Substitutions in a minibinder against a YpoC-like protein

The starting design was a 71-residue minibinder that rested its second and third helices against a mostly helical surface of the target, a YpoC-like domain-containing protein from Bacillaceae. All structures and outcomes described here are unverified predictions, computed rather than measured.

Target sequence: MGELGKRDSIPSELEHPLFHELIRRNLPIQANDNQEGLFTHEILYFQQMTDGGPWAVAEDSVPPLLKEWEALKVDISSLFNTRNKEEILILMKKGIGLFLQLLYWSNGRPVVLAGLPDVSELSLQPINCQERLGFLLKRPDGFHSFIQLGELIEEQKKRFNTSIAKI

Starting binder sequence: SDDDIELNPEQEAALEAVFEEIDAQGVSELDEDGIDDALDPLEDLPFEQRIGVAQVAIRRLNRRRAEFLAQ

The predicted pose of the binder on its target:
Amino acid sequence: MGELGKRDSIPSELEHPLFHELIRRNLPIQANDNQEGLFTHEILYFQQMTDGGPWAVAEDSVPPLLKEWEALKVDISSLFNTRNKEEILILMKKGIGLFLQLLYWSNGRPVVLAGLPDVSELSLQPINCQERLGFLLKRPDGFHSFIQLGELIEEQKKRFNTSIAKI
Amino acid sequence: SDDDIELNPEQEAALEAVFEEIDAQGVSELDEDGIDDALDPLEDLPFEQRIGVAQVAIRRLNRRRAEFLAQ
Repeated sequence: MGELGKRDSIPSELEHPLFHELIRRNLPIQANDNQEGLFTHEILYFQQMTDGGPWAVAEDSVPPLLKEWEALKVDISSLFNTRNKEEILILMKKGIGLFLQLLYWSNGRPVVLAGLPDVSELSLQPINCQERLGFLLKRPDGFHSFIQLGELIEEQKKRFNTSIAKI
Repeated sequence: SDDDIELNPEQEAALEAVFEEIDAQGVSELDEDGIDDALDPLEDLPFEQRIGVAQVAIRRLNRRRAEFLAQ
């Protein structure tokens, strides 16, 4: 069963102001629970409850992320069109989380939030990703951040698809 | 290519105004607030026209920032 106090705290690898409350509210996660939330596989992995995760099978785990983004993009666009500012941030956090999963899983790694926007350890990434991600994390509810998020996702998708075609 | 987006003349004029503002601020000095300010001319367009022109603008800005940082 593992130590309950350890399962009630955010792993140090997943400490980040933008995602703190979202992760905290989902703790503790049981191994047999619904694992649809952002970073649930990373939480279990860094809590030492699993030995791996979807990053080990990116060819299977990335396409669902891209499908989820296409639906989310429509919803975020609608919120900007109707100026629903309160909901924009909620959905943009979700979109940024999807991008981070795409980015790290396409490199065969679990997401690490601590130290963002430094992504220098990742070999497969959009051009100038650190600066673009940094702006995105500072203004997650901005219109230019929404457009930039879409560009980052599209660029990473193309790089990932090229990388698996070479294998 | 990222330049495949066709723009109508009203979109092209807005894009031109965006880059006039970016040039006035200086690419080396841009931050998230400066980018938001530079994109203000796009708000004169109907919303459905803004996304396409914003994509072109941000792609060009990303290239200019990458070139600047590579120096």

On the binder's second helix, Glu32 and Asp33 faced the target's Lys138 and Arg139, while Ile35 and Leu39 met its His144, with Ile35 also touching Phe135. The third helix laid Phe47, Ile51, Ala54 and Ile58 along a largely nonpolar stretch formed by the target's Phe80, Phe143 and Ile147, and continued into polar contacts. Each mutant was made from the template, meaning the best design so far, and compared with it.

Judged against the template, p.Arg50Gln conferred no predicted change in binding. Arg50, on the third helix, had leaned against the target's Phe143. The shorter glutamine only grazed that ring, and the binder's Ile51 lost contact with the target's Ile147. Close contact from position 50 therefore seemed dispensable.

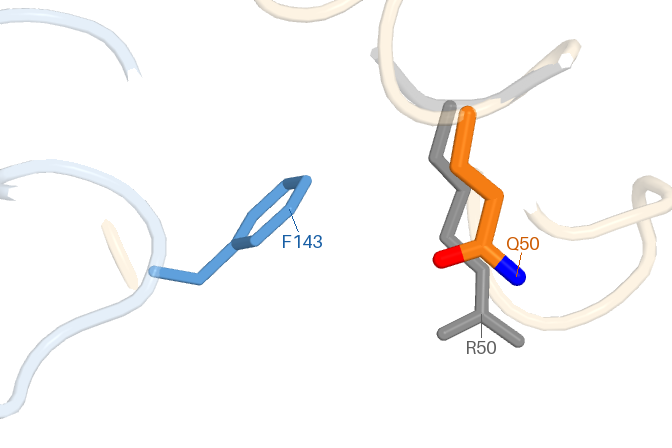
p.Arg50Gln beside the target's Phe143, with the old side chain in gray, the new one in orange and target residues in blue. Each close-up shows one of several predicted models, with close polar atoms joined by dashes; the text goes by what most predictions agree on, which may be fewer bonds.

The computed binding call for p.Arg59Gln was no change. Farther along the third helix, Arg59 had formed a salt bridge with the target's Glu151. Glutamine stayed against Glu151 and made a hydrogen bond instead, suggesting that a neutral polar partner could stand in for the charge.

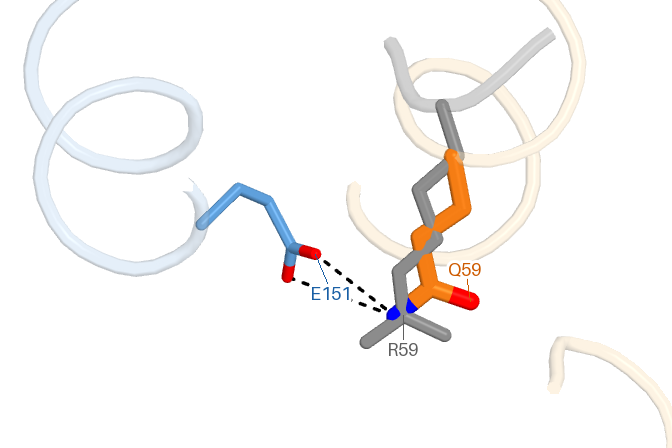
p.Arg59Gln with the target's Glu151.

The predicted outcome for p.Ile51Lys, relative to the template, was a wash. Ile51 had sat against the target's Phe143 and Ile147, which lysine merely brushed. Elsewhere, the binder's Asp33 gained a salt bridge to Lys138, and its Asp36 and Glu43 reached Arg139 and His144, respectively. These additions may have offset the lost nonpolar contact.

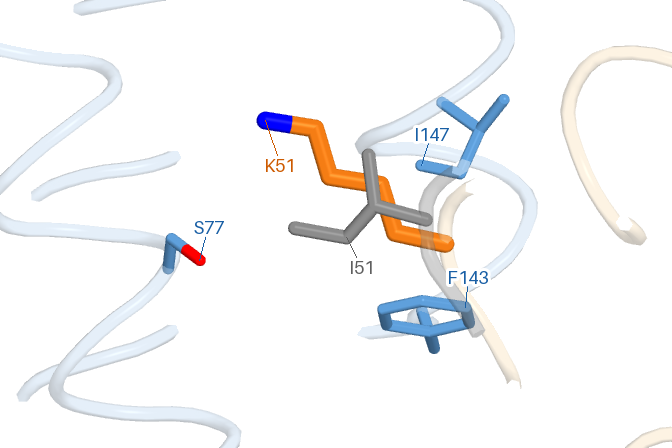
p.Ile51Lys near the target's Ser77, Phe143 and Ile147.

With p.Asp31Tyr engineered into the binder, the target was expected to find it an unchanged partner. Asp31, in the loop before the second helix, had scarcely reached the target's Phe135, whereas tyrosine spread across Glu131, Arg132 and Phe135. However, the binder's Glu32 left Lys138 and its Ala66 left Ile127, so contact may simply have been redistributed.

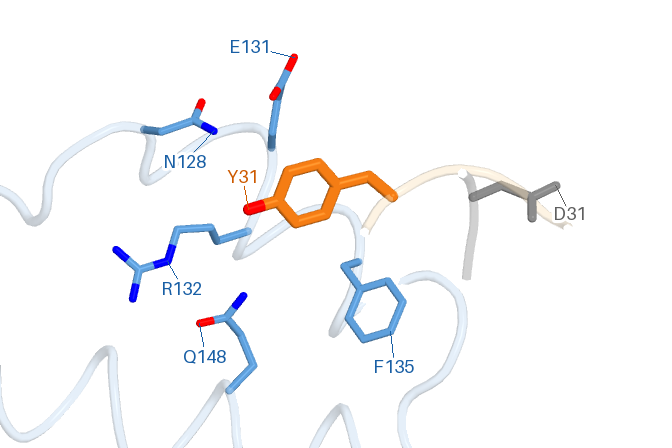
p.Asp31Tyr among the target's Asn128, Glu131, Arg132, Phe135 and Gln148.

Set against the template, p.Ala66Tyr was modelled as equivalent. Ala66, late in the third helix, had touched Ile127 in a target loop. Tyrosine kept that contact and extended to Asn128, so this edge apparently had room for a ring without rewarding it.

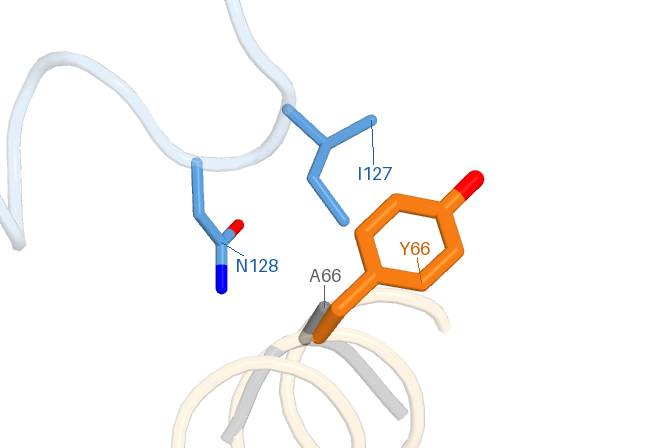
p.Ala66Tyr beside the target's Ile127 and Asn128.

Per the model, p.Ala54Leu probably lowered affinity for the target. Ala54 had fitted against the target's Phe143 and Ile147 in the middle of the third helix's nonpolar face. Leucine added His144, but the binder's Glu32 lost Lys138 and its Ala66 lost Ile127. The larger side chain may have crowded a close fit and shifted the binder.

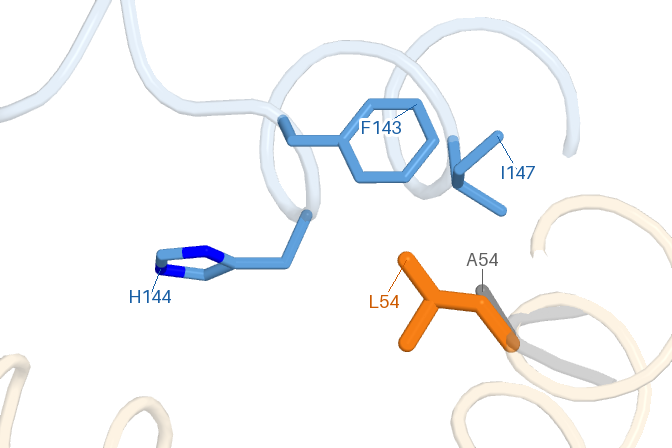
p.Ala54Leu against the target's Phe143, His144 and Ile147.

Compared with the template, p.Arg65His conferred diminished predicted binding. Arg65, on the third helix, had made a salt bridge with the target's Glu131. Histidine, shorter and mostly uncharged at neutral pH, still touched Glu131 but formed no bridge. Losing the charge pair was the likely cost.

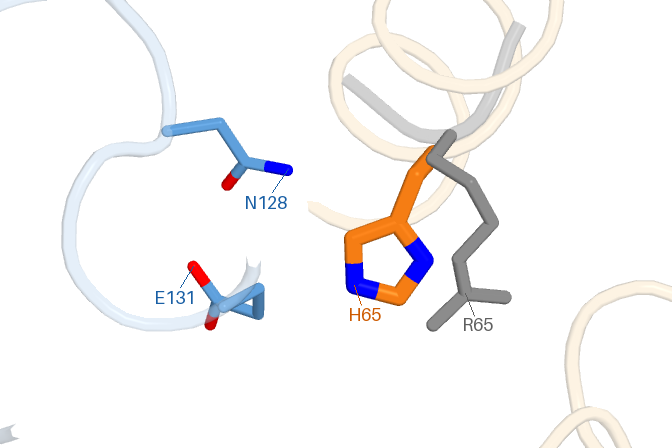
p.Arg65His near the target's Asn128 and Glu131.

For p.Glu32Phe, the predicted binding call was no change. Glu32, early in the second helix, had lain along the target's Lys138 and Arg139. Phenylalanine instead met Glu131, Arg132, Phe135 and His144, while the binder's Asp33 picked up a salt bridge to Lys138. The old and new arrangements seemed to be of similar worth.

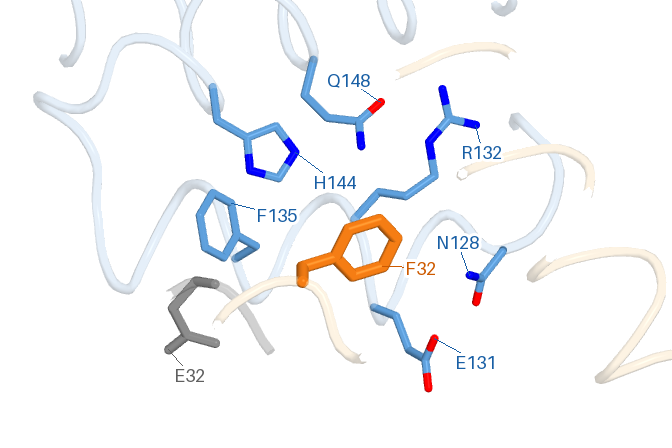
p.Glu32Phe, with the old binder overlaid on the new pose, among the target's Asn128, Glu131, Arg132, Phe135, His144 and Gln148.

With the template as the point of comparison, the modelled outcome for p.Phe47Ile was a wash. Phe47, early in the third helix, had nestled among the target's Phe80, Asn81 and Phe143, and isoleucine retained only Asn81. The contacts did not explain why giving up those aromatic neighbors carried no evident cost.

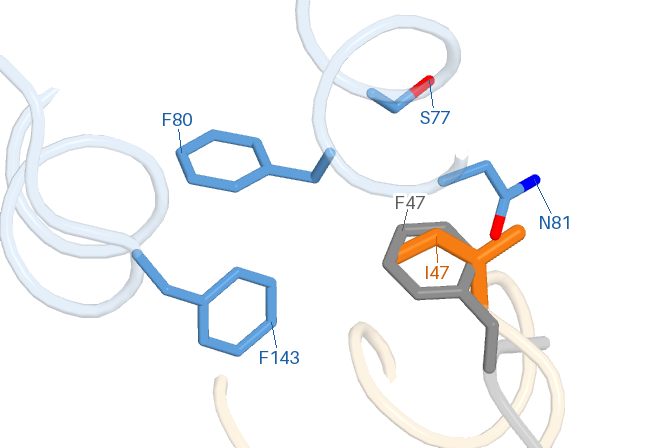
p.Phe47Ile near the target's Ser77, Phe80, Asn81 and Phe143.

A mutant carrying p.Glu32Ala was predicted to be neither a tighter nor a looser partner. Alanine gave up glutamate's contacts with the target's Lys138 and Arg139 and touched Phe135 instead. The acid at this position apparently contributed little that a small nonpolar contact could not replace.

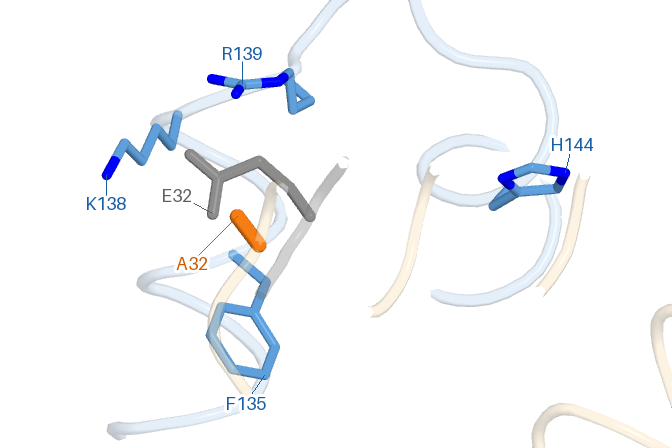
p.Glu32Ala with the target's Phe135, Lys138, Arg139 and His144.

Against the template, p.Glu32Asp was computed to bind equivalently. The shorter acid kept the target's Arg139, added Phe135 and formed a salt bridge with Lys138. An exposed salt bridge competes with water for both partners, which might explain the lack of benefit.

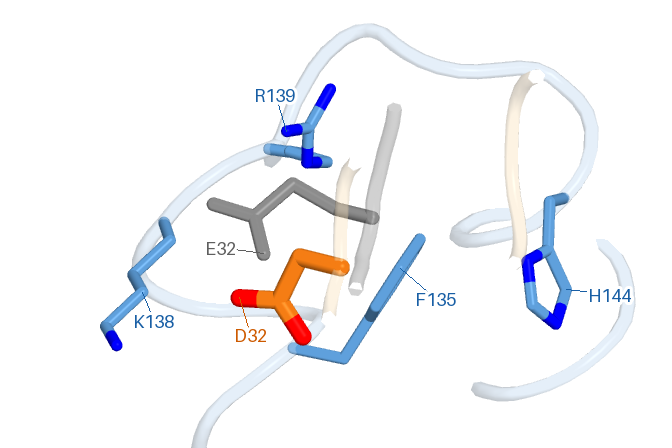
p.Glu32Asp with the target's Phe135, Lys138, Arg139 and His144.

According to the model, p.Asp36Leu probably did not alter affinity. Asp36, on the second helix, had made only glancing contact with the target's His144. Leucine settled against Phe135 and Arg139, but this added nonpolar contact was apparently not enough to matter.

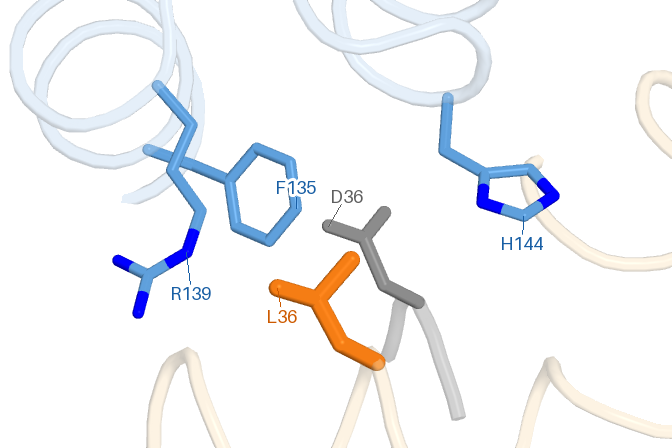
p.Asp36Leu near the target's Phe135, Arg139 and His144.

Judged against the template, p.Leu39Phe conferred improved predicted binding. Leu39, on the second helix, had rested against the target's His144, and phenylalanine kept the same partner, while the binder's Ala66 slipped away from Ile127. No new partner at position 39 explained the gain, though a flat aromatic ring may cover histidine better than a branched chain does. This mutant became the template.

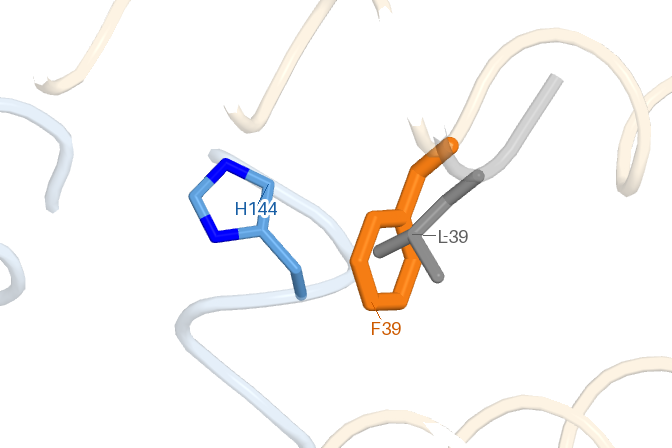
p.Leu39Phe against the target's His144.

The computed binding call for p.Glu32Val was a gain. In the Phe39 template, Glu32 had touched the target's Phe135, Lys138 and Arg139, with a salt bridge to Lys138. Valine lost the bridge but kept all those neighbors, and the binder's Asp36 came against Arg139.

A compact branched side chain plausibly suited the ring of Phe135 and the hydrocarbon stems of the basic residues. Alanine had reached only Phe135, phenylalanine had sat elsewhere, and aspartate was charged. Those mutants lacked Phe39, however, so the comparison was indirect. Val32 was carried forward with Phe39 as the template.

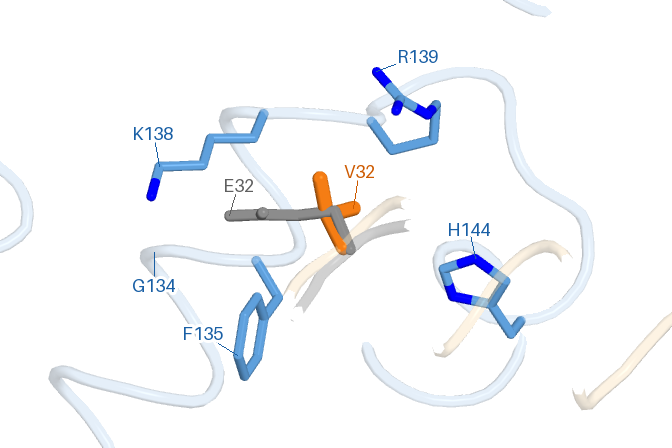
p.Glu32Val among the target's Gly134, Phe135, Lys138, Arg139 and His144.

Relative to this template, the predicted outcome for p.Gln55Ile was a wash. Gln55, on the third helix, had lain against the target's Ile147, and isoleucine did the same. That contact seemed indifferent to the polar tip of glutamine.

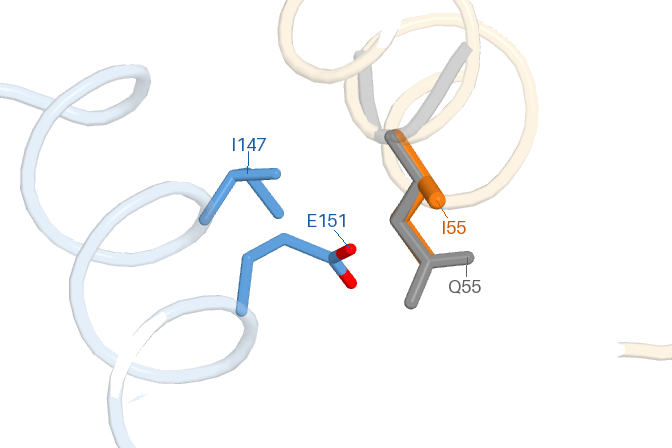
p.Gln55Ile near the target's Ile147 and Glu151.

With p.Phe19Met introduced, the target was expected to find the binder an unchanged partner. Position 19 lay on the first helix, and neither phenylalanine nor methionine made lasting contact with the target, consistent with a neutral exchange of nonpolar side chains away from the interface.

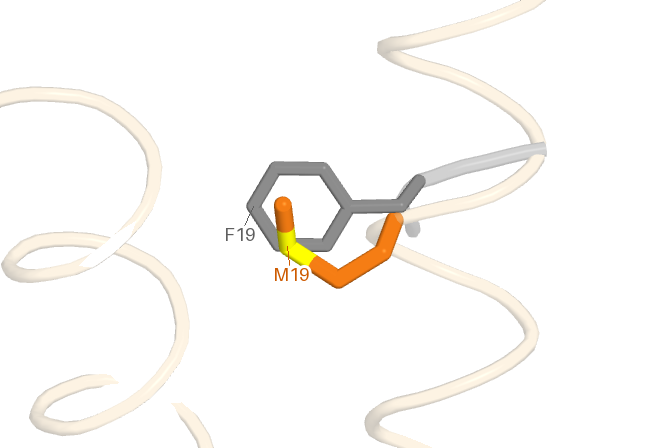
p.Phe19Met, with no target residue near enough to be drawn.

Set against the template, p.Val32Trp was modelled as the weaker binder. Tryptophan kept valine's contact with the target's Phe135 but traded Lys138 and Arg139 for Glu131. The binder's Leu30 also reached Glu131, and its Asp36 met His144. Like phenylalanine, the ring seemed too bulky for the spot beside the basic residues. Phenylalanine had only matched glutamate, whereas tryptophan was displacing the better-suited valine.

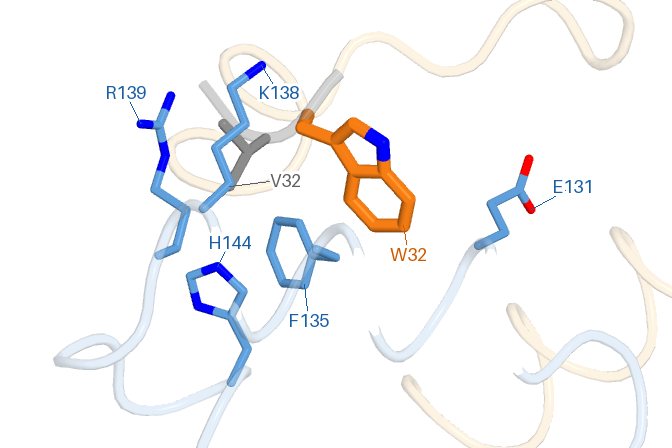
p.Val32Trp among the target's Glu131, Phe135, Lys138, Arg139 and His144.

The best design overall combined p.Leu39Phe and p.Glu32Val, both on the second helix. It was predicted to bind better than the starting design, and its interface was modelled with confidence. Its Asp36, though never replaced in this lineage, now formed a salt bridge with the target's Arg139 and a hydrogen bond with His144.

Final binder sequence: SDDDIELNPEQEAALEAVFEEIDAQGVSELDVDGIDDAFDPLEDLPFEQRIGVAQVAIRRLNRRRAEFLAQ

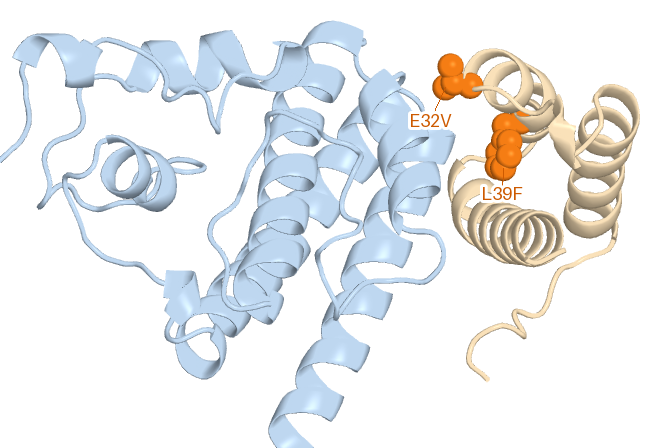
The final complex, with the target in pale blue, the binder in pale orange and side chains that differ from the start as orange spheres.

Taken together, the predictions favored a binder with compact, nonpolar valine at position 32 against the target's Phe135, Lys138 and Arg139, and an aromatic ring at 39 against His144. They also favored small alanine at 54 against Phe143 and Ile147, and a long, positively charged side chain at 65 paired with Glu131. The binder's Asp33, Ile35, Ile58 and Asn62 helped form the interface but were never varied, while positions 31, 36, 47, 50, 51, 55, 59 and 66 tolerated the single alternative tried at each. The predictions argued against tryptophan at 32, leucine at 54 and histidine at 65, and against adding bulk merely to touch more of the target.